Biochemist: What is the target, and where does the binder sit?

Structural biologist: It is methionine--tRNA ligase from Bacillota, possibly a single domain. A nanobody uses its CDR2 and CDR3 loops to cover a site of strands, loops and a little helix. Every structure and binding effect we discuss is computed, not measured.

Biochemist: The target sequence is: MNEDIKIEPISEEFVDFETFSKSDFRVVKIKDCVAVPKSTKLLQFTLDDGTENERTILSGIHAYYEPEDLIGKNVIAILNLPPRKMMGIDSCGMLLSAVYNVGEEEKLHLMIVDENIPAGAKLY

The starting nanobody, numbered sequentially rather than by an antibody scheme, is: ELQLVESGGGLVQAGGSLTVSCAASGRDFSKYNLGWSRQAPGKERELVAGINVVSVAKYADSVKGRFTISRDNAKNTLYLQMNSLKPEDTAMYYCAAQFAFEVLKAFRELVDYWGQGTQVTVSG

Folding the sequences together gives this model.
Amino acid sequence: MNEDIKIEPISEEFVDFETFSKSDFRVVKIKDCVAVPKSTKLLQFTLDDGTENERTILSGIHAYYEPEDLIGKNVIAILNLPPRKMMGIDSCGMLLSAVYNVGEEEKLHLMIVDENIPAGAKLY
Amino acid sequence: ELQLVESGGGLVQAGGSLTVSCAASGRDFSKYNLGWSRQAPGKERELVAGINVVSVAKYADSVKGRFTISRDNAKNTLYLQMNSLKPEDTAMYYCAAQFAFEVLKAFRELVDYWGQGTQVTVSG
Repeated sequence: MNEDIKIEPISEEFVDFETFSKSDFRVVKIKDCVAVPKSTKLLQFTLDDGTENERTILSGIHAYYEPEDLIGKNVIAILNLPPRKMMGIDSCGMLLSAVYNVGEEEKLHLMIVDENIPAGAKLY
Repeated sequence: ELQLVESGGGLVQAGGSLTVSCAASGRDFSKYNLGWSRQAPGKERELVAGINVVSVAKYADSVKGRFTISRDNAKNTLYLQMNSLKPEDTAMYYCAAQFAFEVLKAFRELVDYWGQGTQVTVSG
């Protein structure tokens, strides 16, 4: 293992189950992914969240992924964050990633999960 | 809401040193990626230095080797030590915070909170 790996310490504060359970984490399927015009960092995701409506989430992970490599993947999202306007587009949730550093370099891995899980399946 | 207040700006001779500080209140500072940006008259605001939640720093090429960013999460304070100052470092210096779920590479596009700024003027 590289000696330069830096990982955020586990929180010493407990969260109670009631608070934790307010967050709605789901498996979602990436239906489409495009780079956001005039941004070098943002990808715009069109997601199947298990409903009849498409969901839009923006994420600053373009440095780590090309859009074509993500289409069709199942990923994990929190779906009940208030919408956040990013480059004029409403982003409705957040895709979960694991982040750490090697020296000065940030590393990011999107939480890609089993392709057989139906979109909208809830995490506990 | 996170509130950011810069201090420590002033007039300094070329070749001199200055430390600017940013005090935060309202929320836990430790959950944010932090940074300093600057804006000279007639120029766009530019990121000078960023530091993530595990204290890994990145710098603009124009300041590498001269400026040092640091954070003290216990005091909710961000610092920028500026050495070997040049007249072109003259600018309003702004403290910035980005939710840590944003990667540092997207910092300029996704800043969540800005301070009001502190003026640094380098003469001679």

Would a variant with N52S, V53K and L110F lose grip?

Structural biologist: Yes, its predicted grip loosens. Originally, N52 hydrogen-bonds to target N101, V53 rests against target E8, and L110 meets target L42 and M86. The variant cannot be placed reliably, and no single substitution can be blamed. The starting design remains our baseline.

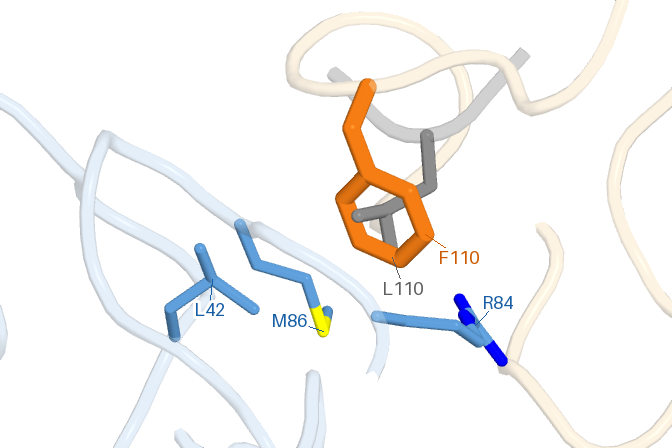
L110F near target L42, R84 and M86, with the old side chain gray, the new orange and target residues blue. Each close-up shows one of several predicted models, with close polar atoms joined by dashes; the text follows the consensus of the predictions, so the two can differ.

Biochemist: Does L110M make it a weaker binder?

Structural biologist: No, predicted binding is about the same. Methionine at this CDR3 position touches target L42 and M86 just as leucine does, suggesting that either suits this greasy patch. Leucine stays.

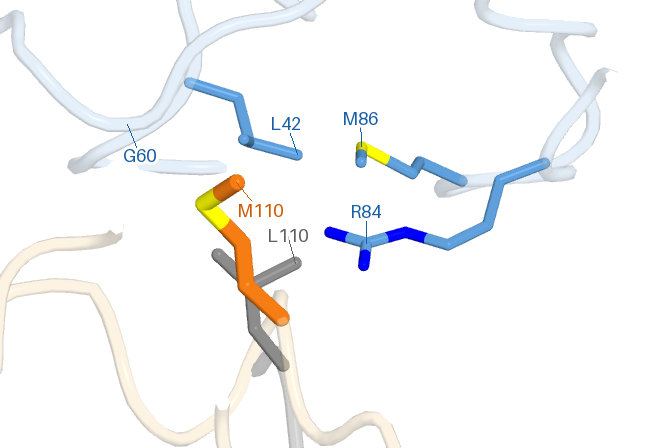
L110M beside target L42, R84 and M86.

Biochemist: With V56L, E109T and D112F, does it hold on as well?

Structural biologist: No, it is expected to hold less well. In the baseline, V56 touches target K6, N101 and E104, E109 hydrogen-bonds to target S39, and D112 forms a salt bridge with target R84. No dependable pose emerges; removing acids from a positively charged area may contribute.

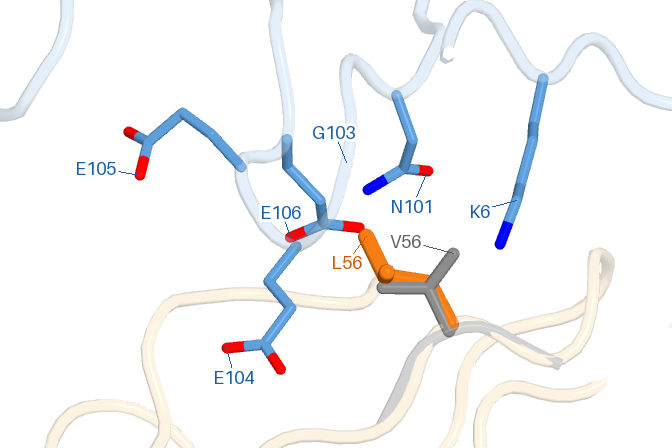
V56L laid onto the earlier pose, near target K6, N101 and E104.

Biochemist: Could A100R weaken the interaction?

Structural biologist: Unlikely; it is predicted to strengthen it, and becomes the baseline. The CDR3 alanine has no steady contact, whereas arginine lies against target L81, R84 and M94 and hydrogen-bonds to the target's G93 backbone. That reach apparently outweighs the like charge of R84. Elsewhere, N52 gains a hydrogen bond to target E106, while F101 loses its packing against target M94 and E102 its salt bridge with target R84.

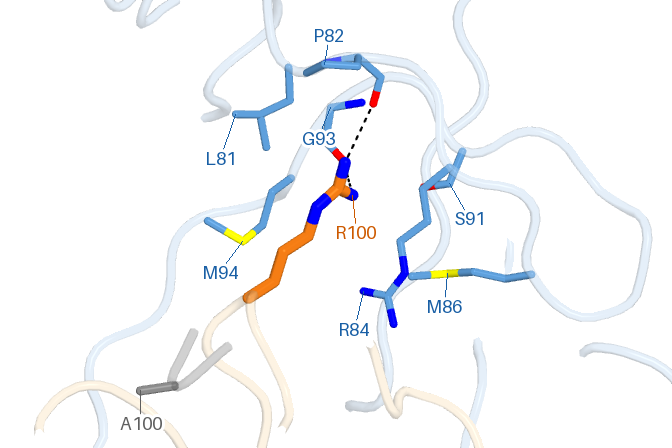
A100R near target L81, R84, G93 and M94, with the old binder laid onto the new pose.

Biochemist: How do R100I, V103K and D112W alter the interaction?

Structural biologist: The modelled interaction is greatly diminished, with no trustworthy placement. The new arginine and D112's salt bridge are both removed, and a charge replaces the valine lying against target Y64, E106 and L108. Any of these could matter.

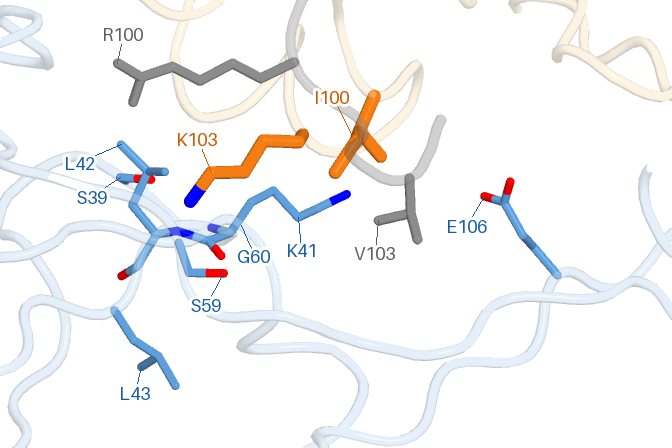
R100I and V103K laid onto the earlier pose, near target K41, G60 and E106.

Biochemist: Hypothetically, would R100E, L110W and D112L make binding worse or better?

Structural biologist: Far worse, by prediction. All three original residues engage target R84: R100 by packing, L110 through a backbone hydrogen bond, and D112 by charge. The variant's geometry is uncertain, so the new contacts are unknown.

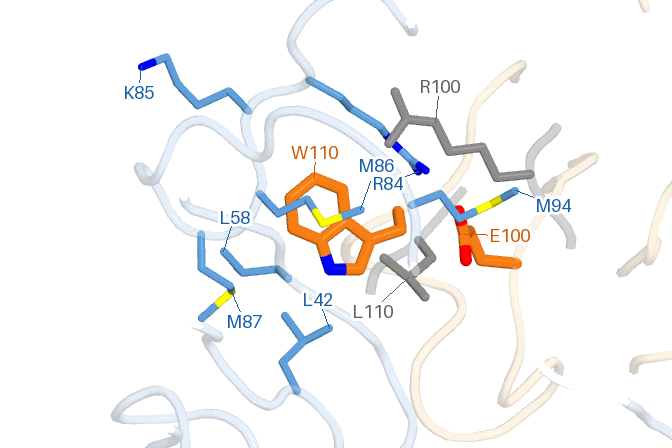
R100E and L110W laid onto the earlier pose, near target L42, R84 and M86.

Biochemist: Would V56N, V103R and L110E cost it grip?

Structural biologist: Yes, its computed grip loosens sharply, leaving no convincing pose. Nonpolar side chains become polar or charged, which plausibly suits neither target Y64 and L108 beside V103 nor target L42 and M86 beside L110.

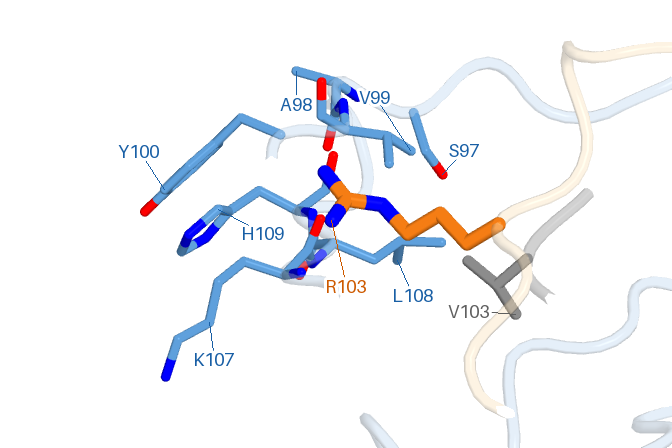
V103R laid onto the earlier pose, near target V99 and L108.

Biochemist: Does E109L alone make a weaker binder?

Structural biologist: Yes, weaker in the prediction, and without a settled position. This CDR3 glutamate hydrogen-bonds to target S39 and leans on target K41. Leucine's side chain cannot hydrogen-bond, so this target loop probably prefers a polar partner.

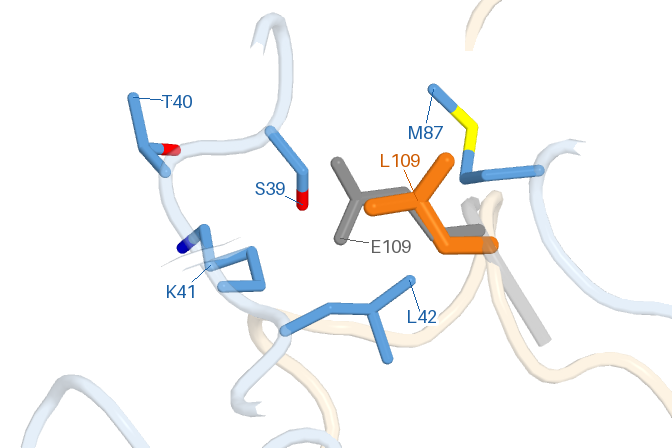
E109L beside target S39, T40 and K41.

Biochemist: Does it hold on as well with R100I, F101V and A106E?

Structural biologist: No, its predicted hold is poorer. In the baseline, F101 only grazes target M94 and V99, and A106 fits against target K41 and G60. Losing arginine's reach or crowding alanine's spot could be responsible, but there is no reliable structure to consult.

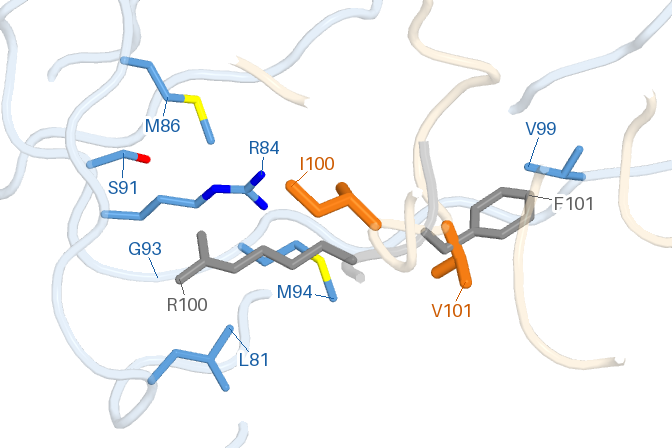
R100I and F101V near target R84, M94 and V99.

Biochemist: Could L110K weaken the interaction?

Structural biologist: Yes, it is expected to weaken it severely, with no clear binding mode. Since methionine is tolerated here and lysine is similarly long and flexible, the likely problem is a positive charge against target L42 and M86, close to target R84.

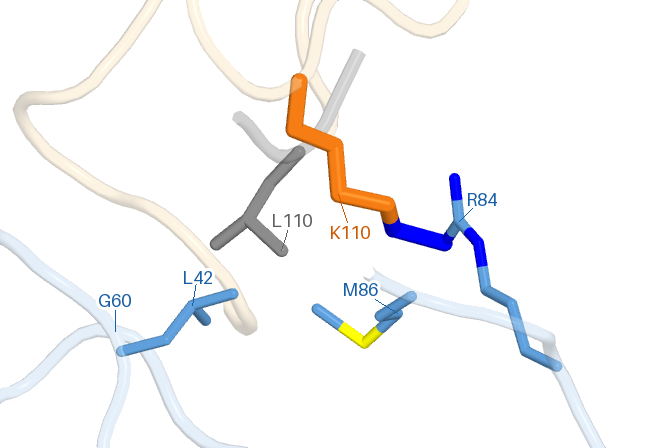
L110K beside target L42, R84 and M86.

Biochemist: What do R100L, L104Y and E109I do to the interaction?

Structural biologist: It is predicted to be much diminished, and the new contacts cannot be assigned. L104 makes a backbone hydrogen bond with target E106, which tyrosine could in principle keep. The other substitutions remove hydrogen-bonding side chains, so tyrosine's own effect is unclear.

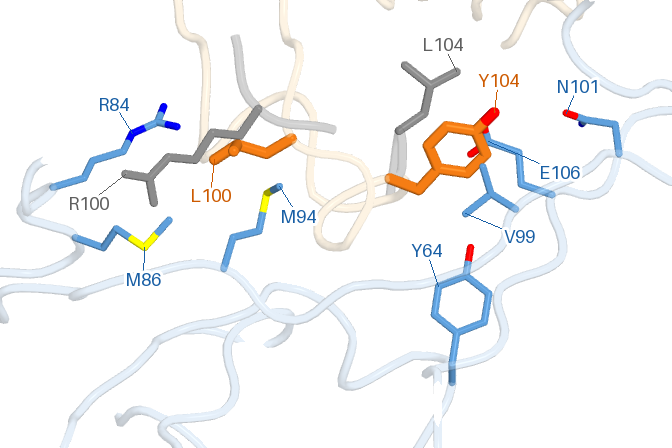
R100L and L104Y near target Y64, R84, M94 and E106.

Biochemist: Would V54N make binding worse or better?

Structural biologist: Worse, as modelled. This CDR2 valine touches target K6 and E8. Asparagine still touches K6, and hydrogen-bonds to both backbones and to target N101. Meanwhile F101 regains target M94, but R100 loses its bond to target G93 and its close charge approach to target R84. The contacts don't readily explain the result; added hydrogen bonds need not pay off.

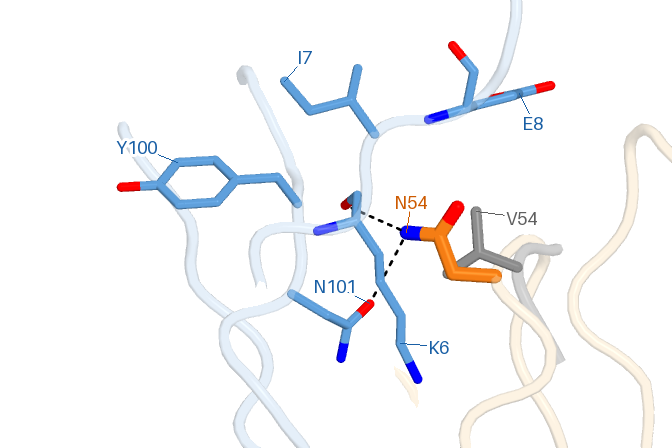
V54N beside target K6, E8 and N101.

Biochemist: If the V53Y variant were made, would it lose grip?

Structural biologist: Yes, its predicted grip loosens greatly. Valine sits against target E8, and a bulky ring may not fit there, though the variant's placement is too doubtful to tell.

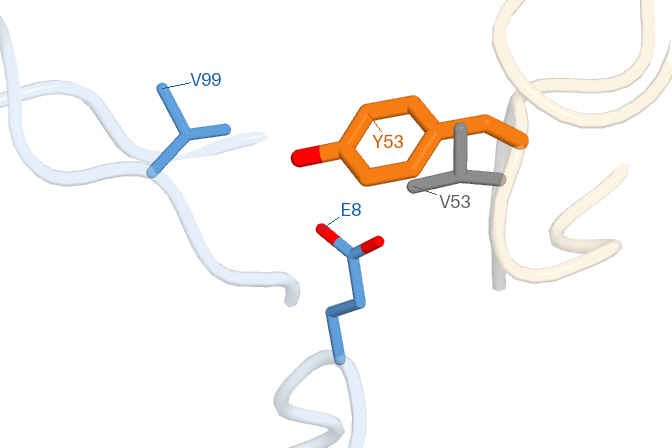
V53Y near target E8 and V99.

Biochemist: Does R100G make it a weaker binder?

Structural biologist: Yes, computed binding is weaker. Glycine keeps none of arginine's contacts, and N52 loses its bond to target E106. F101 returns to target M94 and K105 gains a backbone hydrogen bond with target E106, but these apparently cannot replace the long side chain.

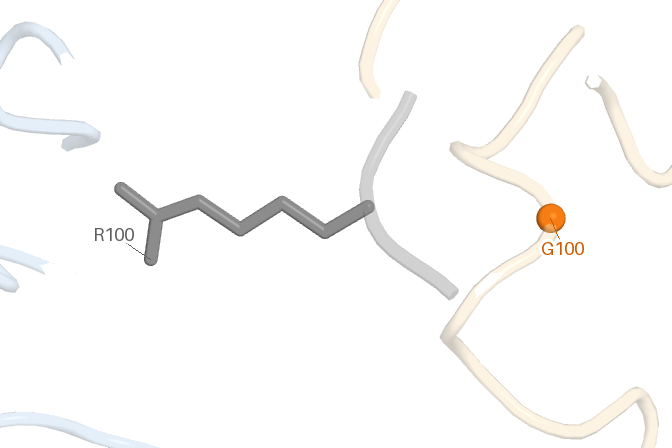
R100G with the old binder laid onto the new pose and no target residue close enough to draw.

Biochemist: Does the N52T variant hold on as well as the baseline?

Structural biologist: No, it is predicted to hold far less well, with no credible pose. Asparagine links CDR2 to target N101 and E106 through hydrogen bonds. Threonine is also polar, but perhaps too short and branched to reach both.

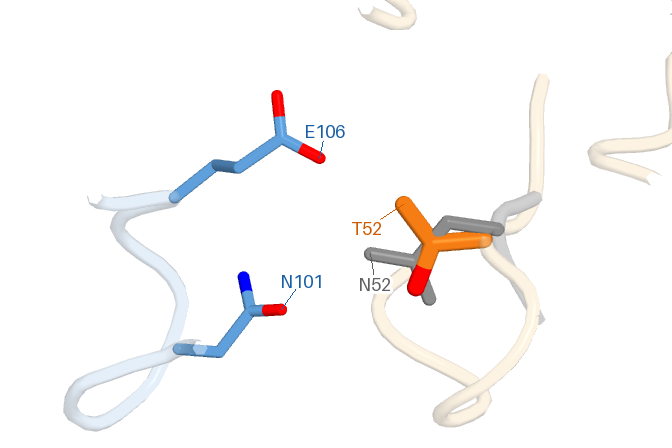
N52T beside target N101 and E106.

Biochemist: Could Q98H, V103P and K105I weaken the interaction?

Structural biologist: Unlikely; they are expected to strengthen it, and all enter the baseline. Proline keeps valine's contacts with target Y64 and L108, trading target E106 for G60 and I61. Isoleucine settles against target A63, which lysine merely brushes, and F101 gains target L108. Neither Q98 nor H98 makes steady contact. Closer nonpolar packing is a plausible reason, but the credit belongs to the set.

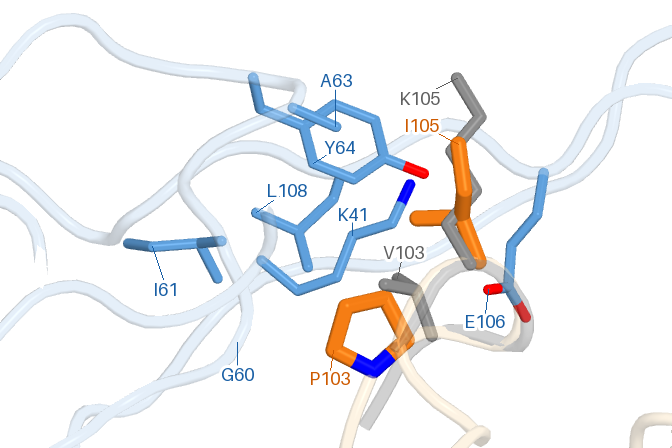
V103P and K105I near target G60, I61, A63, Y64 and L108.

Biochemist: How does E102I alter the interaction?

Structural biologist: The computed interaction is sharply diminished, and the pose becomes uncertain. This CDR3 glutamate hydrogen-bonds to the target's G60 backbone, and isoleucine may leave that polar group without a partner.

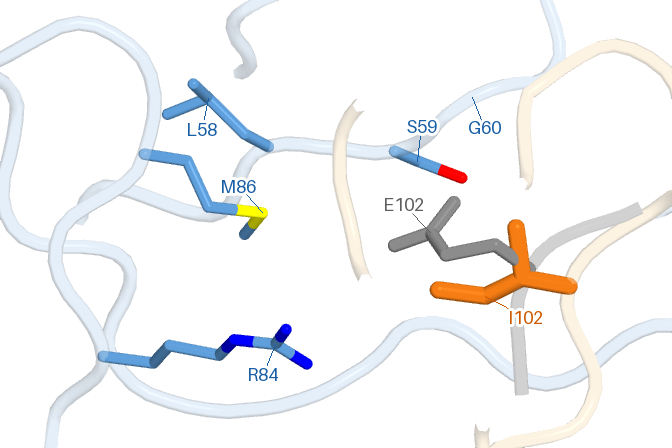
E102I near target S59, G60 and R84.

Biochemist: Hypothetically, would F99D make binding worse or better?

Structural biologist: Better, by prediction, so it is kept. Neither residue at this CDR3 position steadily touches the target, so direct contacts don't explain it. An acid might offset the positive charges of binder R100 and target R84, but that is conjecture.

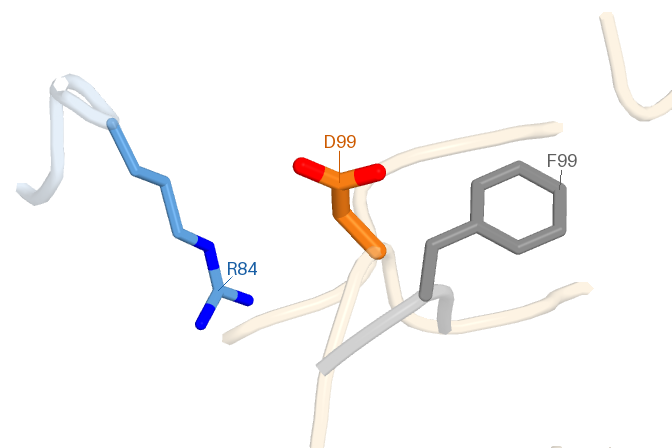
F99D with target R84.

Biochemist: Which design comes out best overall?

Structural biologist: The one carrying Q98H, F99D, A100R, V103P and K105I. Its predicted binding is far better than the starting design's, with moderate confidence in the interface.

Its sequence is: ELQLVESGGGLVQAGGSLTVSCAASGRDFSKYNLGWSRQAPGKERELVAGINVVSVAKYADSVKGRFTISRDNAKNTLYLQMNSLKPEDTAMYYCAAHDRFEPLIAFRELVDYWGQGTQVTVSG

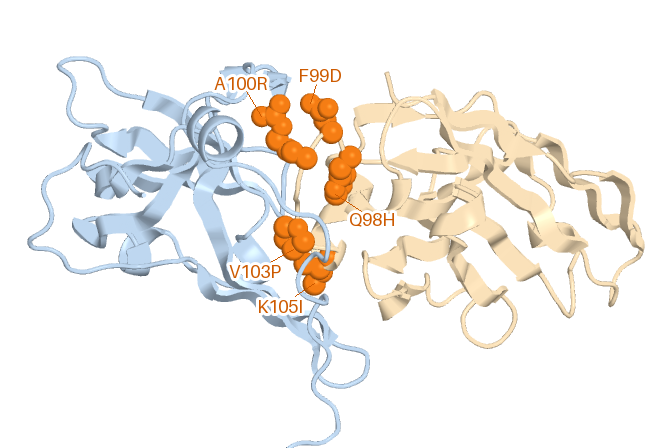
The final complex, with the target pale blue, the binder pale orange and side chains that differ from the start as orange spheres.

Biochemist: So what does this target want from a binder?

Structural biologist: In CDR3, the predictions favor arginine at 100, reaching target L81, R84 and M94, with acids around it: E102 for target G60 and R84, E109 for the target's S39 to K41 loop, and D99 despite its lack of contact. D112 also pairs with target R84, though it is never substituted alone.

They favor leucine or methionine at 110 against target L42 and M86 and, as a set with H98, nonpolar P103 and I105 near target A63 and Y64. In CDR2, they favor asparagine at 52 for target N101 and E106, and compact valines at 53 and 54 against target E8.

They argue against charge at 110, a bulky ring at 53, shortening the side chains at 52 or 100, and exchanging the acids at 102 or 109 for greasy residues.